# Fitting an antibody to the charged strands and loops of a PadR domain

How does an antibody hold a surface where acids, bases and aromatic rings sit side by side? This site on a Bacillota protein, the transcription regulator PadR N-terminal domain-containing protein, poses that problem: covering its greasy patches also means taking water away from nearby polar groups.

Target sequence: MRKSELLKGSTEMVLLSILKNRDMYGYEIIEELKRISDGYLIFKEGMLYPALKKLEEKELVKSYWRDSLEGPSRKYYYITKNGVRELKEQITEWELFHEIFNKVVHHQK

Starting antibody Fv: VH: QVQLVQSGAEVKKPGASVKVSCKAFGYTFTRHNIHWVRQAPGQGLEWVGWITTRNGSTNYAQKFQGRVTMTRDTSISTAYMELSRLRSDDTAVYYCARELGPYGQLNIWGQGTMVTVSS VL: DIQMTQSPSSVSASVGDRVTIACRASESISNYLNWYQQRPGKAPQLLIYAASKLQSGVPSRFSGSGSGTDFTLTINSLQPEDFATYYCQQFQGGMATFGGGTKLEIK

The two are predicted to dock like this:
Amino acid sequence: MRKSELLKGSTEMVLLSILKNRDMYGYEIIEELKRISDGYLIFKEGMLYPALKKLEEKELVKSYWRDSLEGPSRKYYYITKNGVRELKEQITEWELFHEIFNKVVHHQK
Amino acid sequence: QVQLVQSGAEVKKPGASVKVSCKAFGYTFTRHNIHWVRQAPGQGLEWVGWITTRNGSTNYAQKFQGRVTMTRDTSISTAYMELSRLRSDDTAVYYCARELGPYGQLNIWGQGTMVTVSS
Amino acid sequence: DIQMTQSPSSVSASVGDRVTIACRASESISNYLNWYQQRPGKAPQLLIYAASKLQSGVPSRFSGSGSGTDFTLTINSLQPEDFATYYCQQFQGGMATFGGGTKLEIK
């Protein structure tokens, strides 16, 4: 399974996790994920904003505009209480999946 | 100089509304959000909400949801806060304050507007 | 809303003393914490932003520290003009909250 397919399946969990730490606008989200993953997680705007819109439609995140000293207003995103609850559930399911997948992949005898 | 100048003191009866103005001088109004903060006599600071001056988006503290409306007029660099269905515990000095940067820090404050609500 | 708890609610101290004021958030706010000084009859003034950064024009005897949920404002070598009320303020989730304040009085 290639990296892009793995990322598609975990995009919501990744975004909710980063937003649990603080409010961020799109560029910050991209840069922070790149930083904490040592360059493994590279989100382009074309992937990021549709995913954030979907999370907002599910009420797992919300957004607000903030003015900038230089240039246009930026749209900040933050995780809701529903988002925190959903993140916990997704992490639990991921950990179970990971445990079982490893047993299958490394199965001998 | 950079400053925020607020409208004068108001005396209101319970059930009425009040609209406080906050005029900005000496900076580009649309580059900084405006927050409203109140302080009842002898009490601490209480955040009421904020407005993005460029596009007019607002967020209000839950306590004021449904009673407060914040607006702005960019042509005269003025922000407004309207509080409706006033009660005696709304008696306070109401401040507007300019947000400087991304941490929500408020670096310029108006002089305050005393709103007194009494029967 | 995120709750901010300041302690102590008041403190008595003498000129030259070192004073420490605490602020605790009900949830992690990273370093999105600002400190204000309010002298009687005046509007508040920004002292510290981003938990530890000194606002322009503020004397170096003021310092801030902390991240996450626990924050501290320290005033080294109190001056007569430092007797005032101090507030912390957070900003997260598109919302701000002030602490209850700490009144610093002359002993």

All structures and outcomes here came from prediction, not from binding measurements. Numbering is sequential along each chain; antibody residues carry VH or VL, and unprefixed residues belong to the target.

In the starting model, VH lay along Tyr64, Trp65, Arg66 and the following loop, while VL reached Arg22, Asp23, Tyr64 and Arg66. Each candidate was made from the current lead, initially this design, and compared with it.

## 1. VH R54Q

VH R54Q scored level with the start and was set aside. The arginine had hydrogen-bonded to the Gly71 backbone, whereas glutamine bonded to Ser73 and, through its own backbone, Asp67. Other VH residues gained contacts with Arg66 and Asp67, without a net benefit.

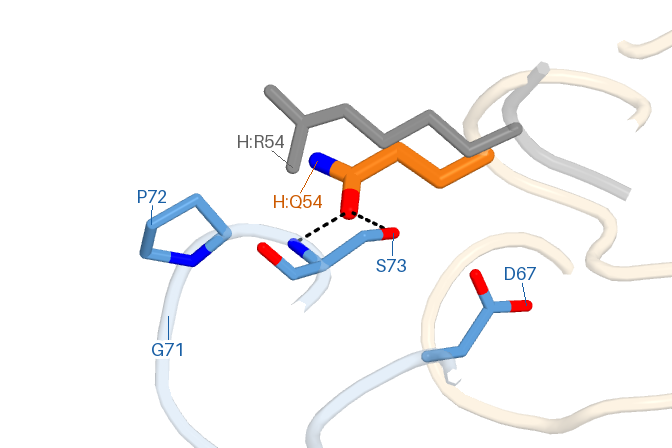
VH R54Q near Asp67, Gly71 and Ser73, with the old side chain gray, the new one orange and target residues blue. The close-ups each come from a single predicted structure, whose polar contacts are dashed; a bond that most other predictions lack is treated as absent in the text.

## 2. VH W50L + VL S30M

Predicted affinity fell sharply with VH W50L + VL S30M. VH Trp50 had rested against Tyr64, while VL Ser30 only grazed Asn21 and Arg22. No reliable pose emerged. Losing the broad aromatic ring was a plausible cause, although neither swap was tested alone.

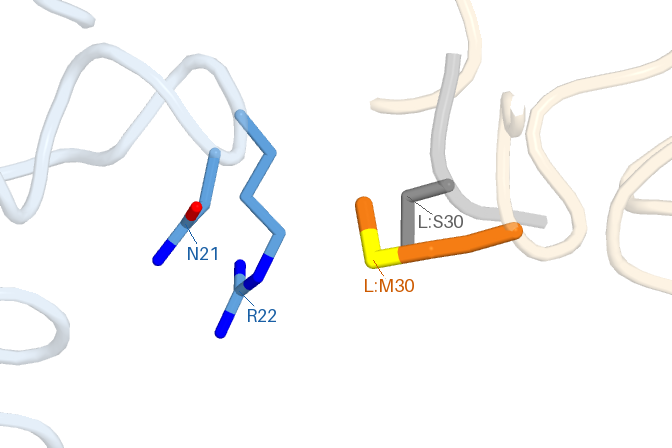
VL S30M beside Asn21 and Arg22.

## 3. VH R54Y + VH N59R

VH R54Y + VH N59R made little difference in silico and was not kept. VH Tyr54 exchanged the Gly71 bond for contacts with Asp67 and Pro72, and VH Arg59 met Tyr64 more fully than asparagine had. VL lost contacts with Arg22, Asp23 and Tyr64, perhaps cancelling those gains.

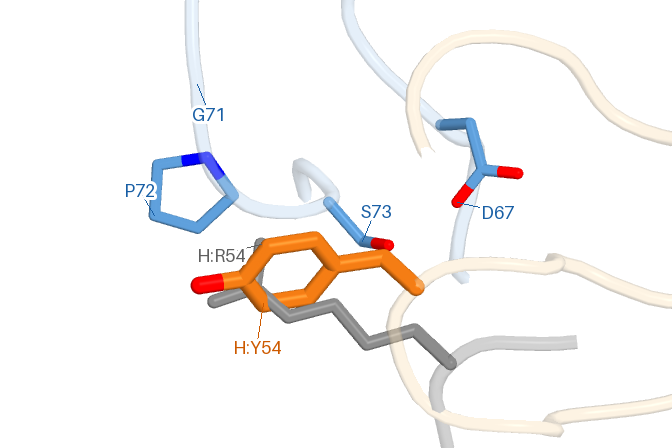
VH R54Y near Asp67, Gly71 and Pro72.

## 4. VH R31N

With VH R31N, predicted affinity held steady and the lead stayed. Arginine had leaned against Leu69 and bonded to its backbone; the shorter asparagine hardly reached it. Those contacts therefore seemed dispensable.

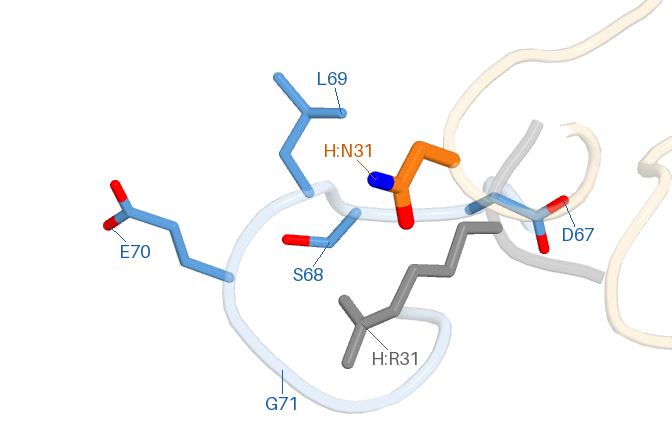
VH R31N beside the loop from Asp67 to Gly71.

## 5. VH R54K + VH G104W

VH R54K + VH G104W roughly tied with the current lead and was dropped. Lysine traded the Gly71 bond for one from its backbone to Asp67. Tryptophan covered Tyr64, Arg66 and Tyr76, where glycine had just brushed Arg66. However, VH Pro102 and VL Phe91 lost contacts with Arg66, suggesting that the bulk merely redistributed interactions.

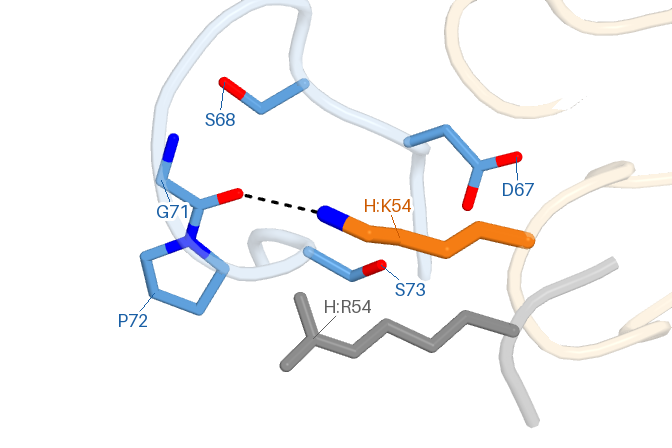
VH R54K near Asp67, Gly71 and Ser73.

## 6. VH T52N + VL Y32N

The calculation disfavored VH T52N + VL Y32N. VH Thr52 had sat against Trp65, and VL Tyr32 against Arg22. Asparagine offers less nonpolar surface than either, which may have mattered, but the variant had no dependable pose to inspect.

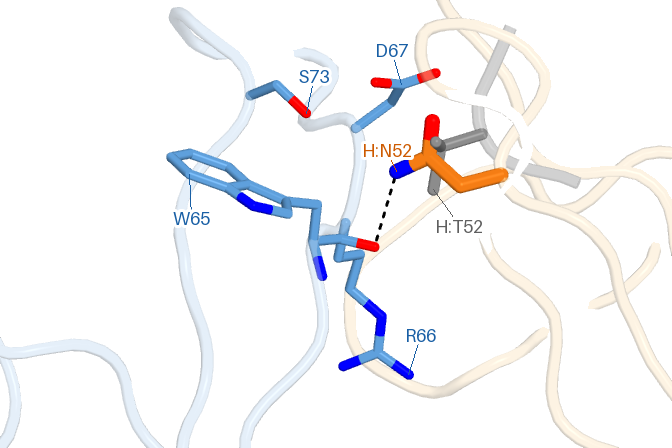
VH T52N near Trp65, Arg66 and Asp67.

## 7. VL S30W + VL G94I

VL S30W + VL G94I scored far below the current lead. VL Ser30 had been peripheral, while the VL Gly94 backbone had bonded to Asp23. Branched isoleucine might have distorted that loop, or tryptophan might have crowded Asn21 and Arg22. The modelled complex was too uncertain to tell.

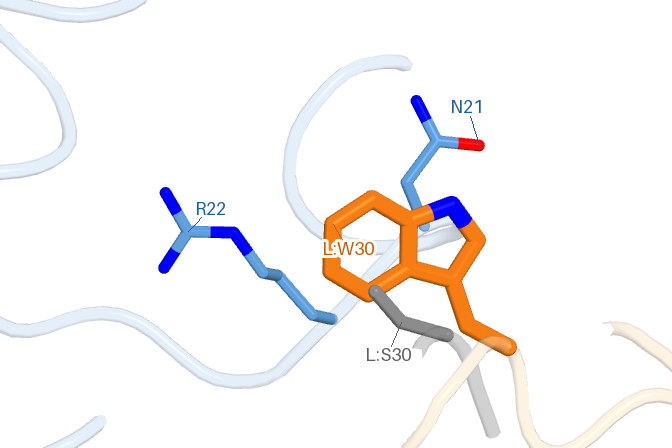
VL S30W beside Asn21 and Arg22.

## 8. VH R54N + VL G93R

VH R54N + VL G93R outperformed the start in silico and became the current lead. VH Asn54 bonded to Asp67 and Ser73 instead of Gly71. VL Arg93 kept glycine's backbone bond to Asp23 and added a side chain lying against Tyr78.

The extra VH contacts with Arg66 and Asp67 matched those of candidate 1, which had brought no benefit. That hinted at VL Arg93 as the useful swap, without isolating it.

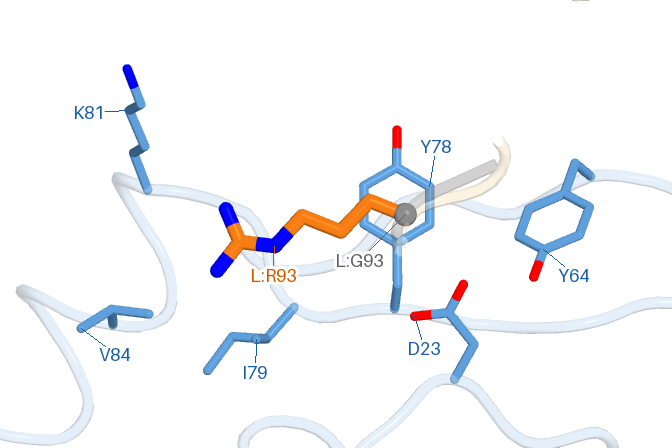
VL G93R among Asp23, Tyr64, Tyr78 and Ile79.

## 9. VL R93Y

VL R93Y alone sent predicted affinity steeply down. Arginine had engaged Asp23 and Tyr78, but with tyrosine the antibody could not be placed reliably. Since both glycine and arginine had been accommodated, the trouble may have been a rigid, wide ring that could not bend around its neighbors.

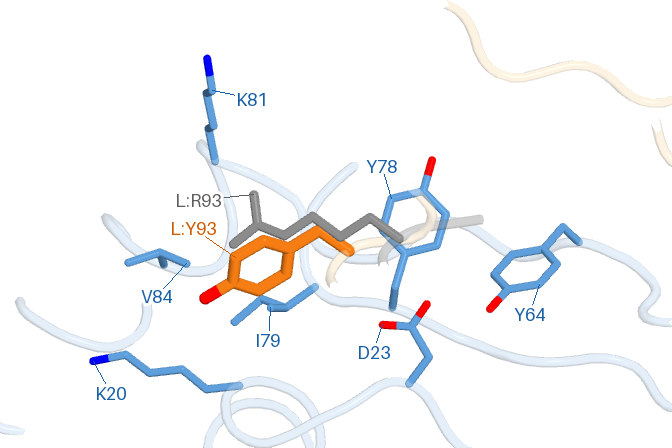
VL R93Y near Lys20, Asp23, Tyr78 and Ile79.

## 10. VH R31N + VH H32L

The calculation was indifferent to VH R31N + VH H32L, so neither was retained. Asparagine again gave up arginine's hold on Leu69. Leucine preserved histidine's contact there and VH Leu100 joined in, so nonpolar packing may have covered any loss.

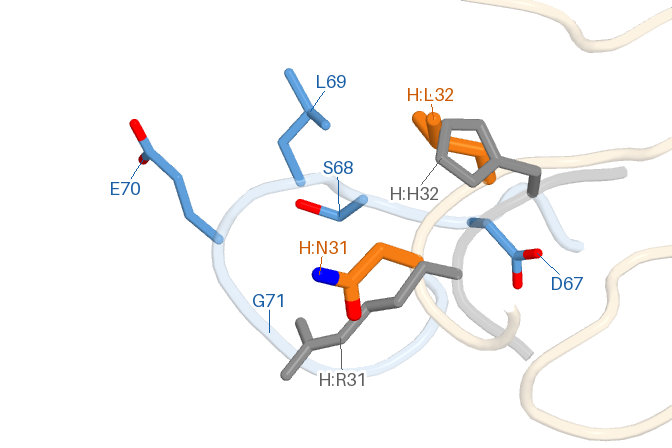
VH R31N + VH H32L beside Asp67, Ser68 and Leu69.

## 11. VH R31Y + VH T52Y

VH R31Y + VH T52Y underperformed in silico. VH Tyr31 lost arginine's Leu69 contacts, and VH Tyr52 touched Trp65 but no longer Arg66. The antibody shifted, with VH Asn33 moving from Asp67 to the Trp65 backbone. Making room for the rings may have cost more than they returned.

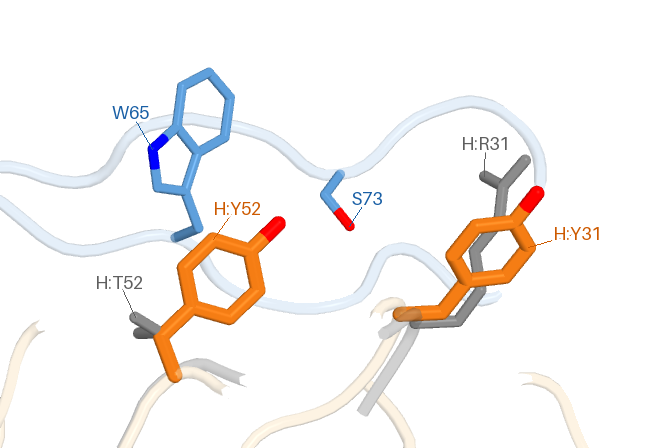
VH R31Y + VH T52Y near Trp65 and Ser73, with the old binder laid onto the new pose.

## 12. VH T53Y + VH N59D

Predicted affinity fell with VH T53Y + VH N59D. VH Thr53 had bonded to Asp67 through both backbone and side chain; in a shifted pose, tyrosine met Trp65, Arg66 and Ser73 instead. Where asparagine had skimmed Tyr64, VH Asp59 formed a salt bridge with Lys62 and bonded to Tyr78. These gains apparently did not repay the losses at Asp67 and Leu69.

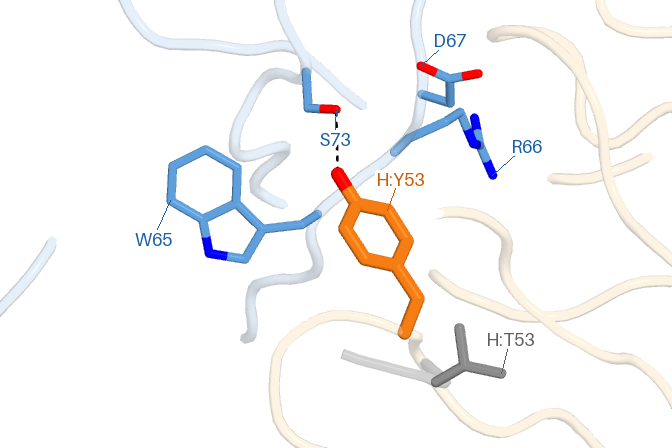
VH T53Y near Trp65, Arg66, Asp67 and Ser73, with the old binder laid onto the new pose.

## 13. VH E99K + VH G101D

VH E99K + VH G101D was strongly disfavored by the calculation. Both original residues had held Arg66, VH Glu99 by a salt bridge and VH Gly101 through its backbone. Lysine would face a like charge there, a likely penalty, though no trustworthy pose was available to support that reading.

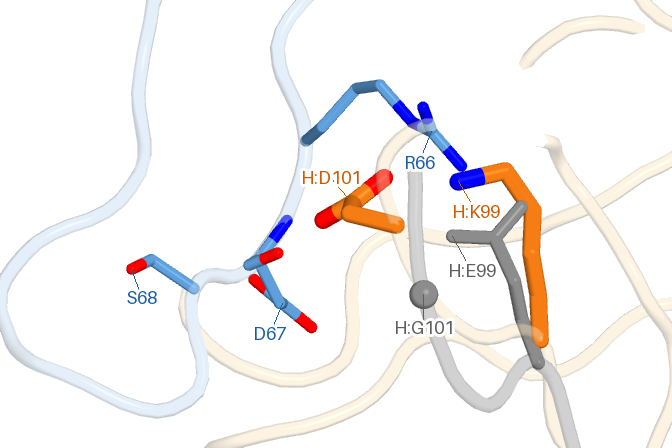
VH E99K + VH G101D near Arg66, Asp67 and Ser68, with the variant laid onto the earlier pose.

## 14. VH E99H + VL R93Y

VH E99H + VL R93Y underperformed by a wide margin in silico. It removed the acid paired with Arg66 and the arginine beside Tyr78, leaving the pose unresolved. VL R93Y had been very costly alone, so histidine's own effect remained unknown.

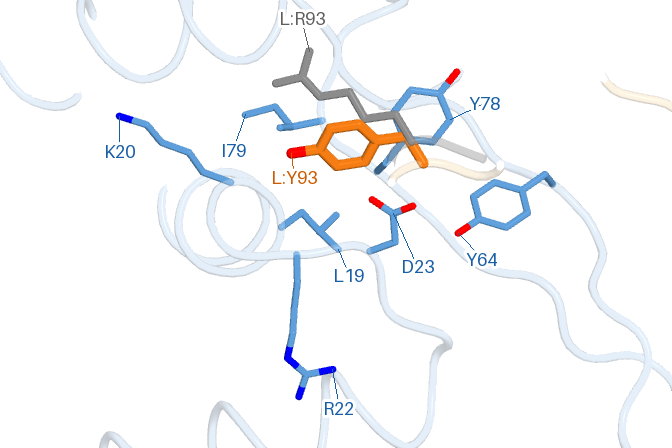
VL R93Y near Asp23, Tyr78 and Ile79, with the variant laid onto the earlier pose.

## 15. VH T52E + VH L100Y

Predicted affinity rose with VH T52E + VH L100Y, and both were carried forward. Threonine had contacted Trp65 and Arg66; glutamate lay against Tyr64 and bonded to the Trp65 backbone. VH Tyr100 settled onto Leu69, which leucine had scarcely reached.

Meanwhile, VH Arg31 traded its Leu69 bond for a salt bridge with Asp67, and VH His32 also moved to Asp67. Either swap, or this reorganization, could have supplied the gain.

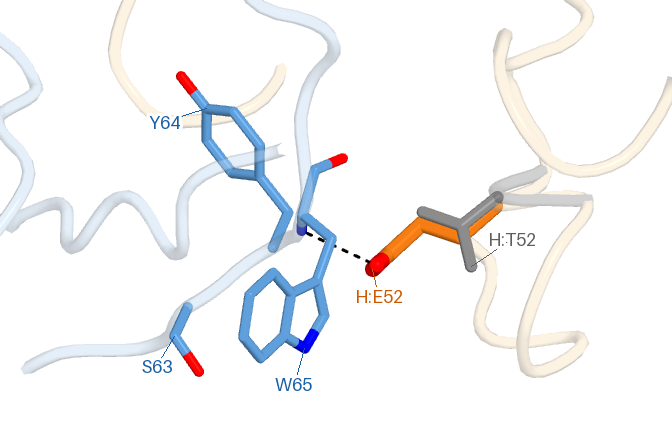
VH T52E near Ser63, Tyr64 and Trp65, with the old binder laid onto the new pose.

## 16. VL F91S

VL F91S scored above the current lead and replaced it. Phenylalanine had pressed against Tyr64 and Arg66, which serine only brushed. Elsewhere, VH Gln62 bonded to Lys81, VL Gln92 closed against Asp23, and VH Pro102 exchanged its Arg66 bond for contact with Ser68. The local contacts did not explain the gain; a smaller residue may have let the antibody seat better.

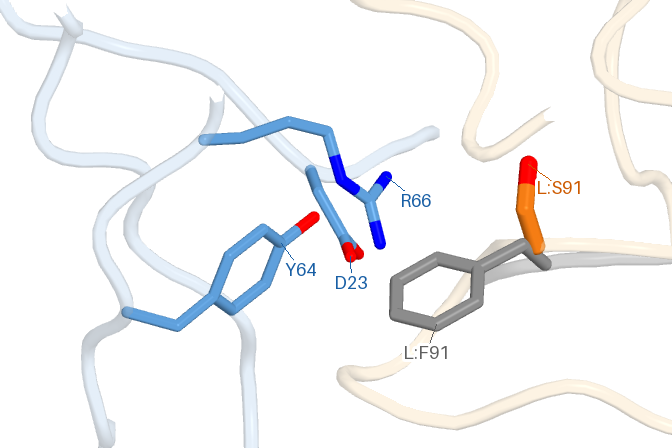
VL F91S near Asp23, Tyr64 and Arg66.

## What the predictions favor

Candidate 16 was the best overall, scoring far above the start with a confidently modelled interface. It carried VH T52E + VH R54N + VH L100Y + VL F91S + VL G93R.

Final sequence: VH: QVQLVQSGAEVKKPGASVKVSCKAFGYTFTRHNIHWVRQAPGQGLEWVGWIETNNGSTNYAQKFQGRVTMTRDTSISTAYMELSRLRSDDTAVYYCAREYGPYGQLNIWGQGTMVTVSS VL: DIQMTQSPSSVSASVGDRVTIACRASESISNYLNWYQQRPGKAPQLLIYAASKLQSGVPSRFSGSGSGTDFTLTINSLQPEDFATYYCQQSQRGMATFGGGTKLEIK

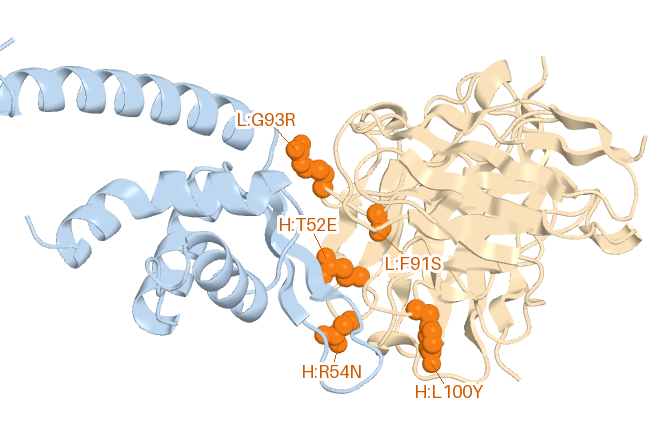
The final complex, with the target pale blue, the binder pale orange and side chains that differ from the start as orange spheres.

Along the target's strand and loop, the predictions favor an aromatic ring at VH 50 against Tyr64, an acid at VH 99 opposite Arg66, glutamate at VH 52 reaching the Trp65 backbone, and tyrosine at VH 100 over Leu69. These preferences all rest on paired swaps. VH 54 accepts varied side chains, and VH 31 tolerates asparagine.

On the other side, they favor holding Asp23 with the backbone of VL 93 and VL 94, keeping glycine at the latter. Flexible arginine suits VL 93, where it finally reached Ile79 and the Lys20 backbone, and small serine is preferred to phenylalanine at VL 91.

The clearest thing to avoid is tyrosine at VL 93. With less certainty, the calculations also warn against removing the VH 99 acid, shrinking VH 50 or VL 32, and adding bulk at VL 30 or VL 94 or rings at VH 52 or VH 53.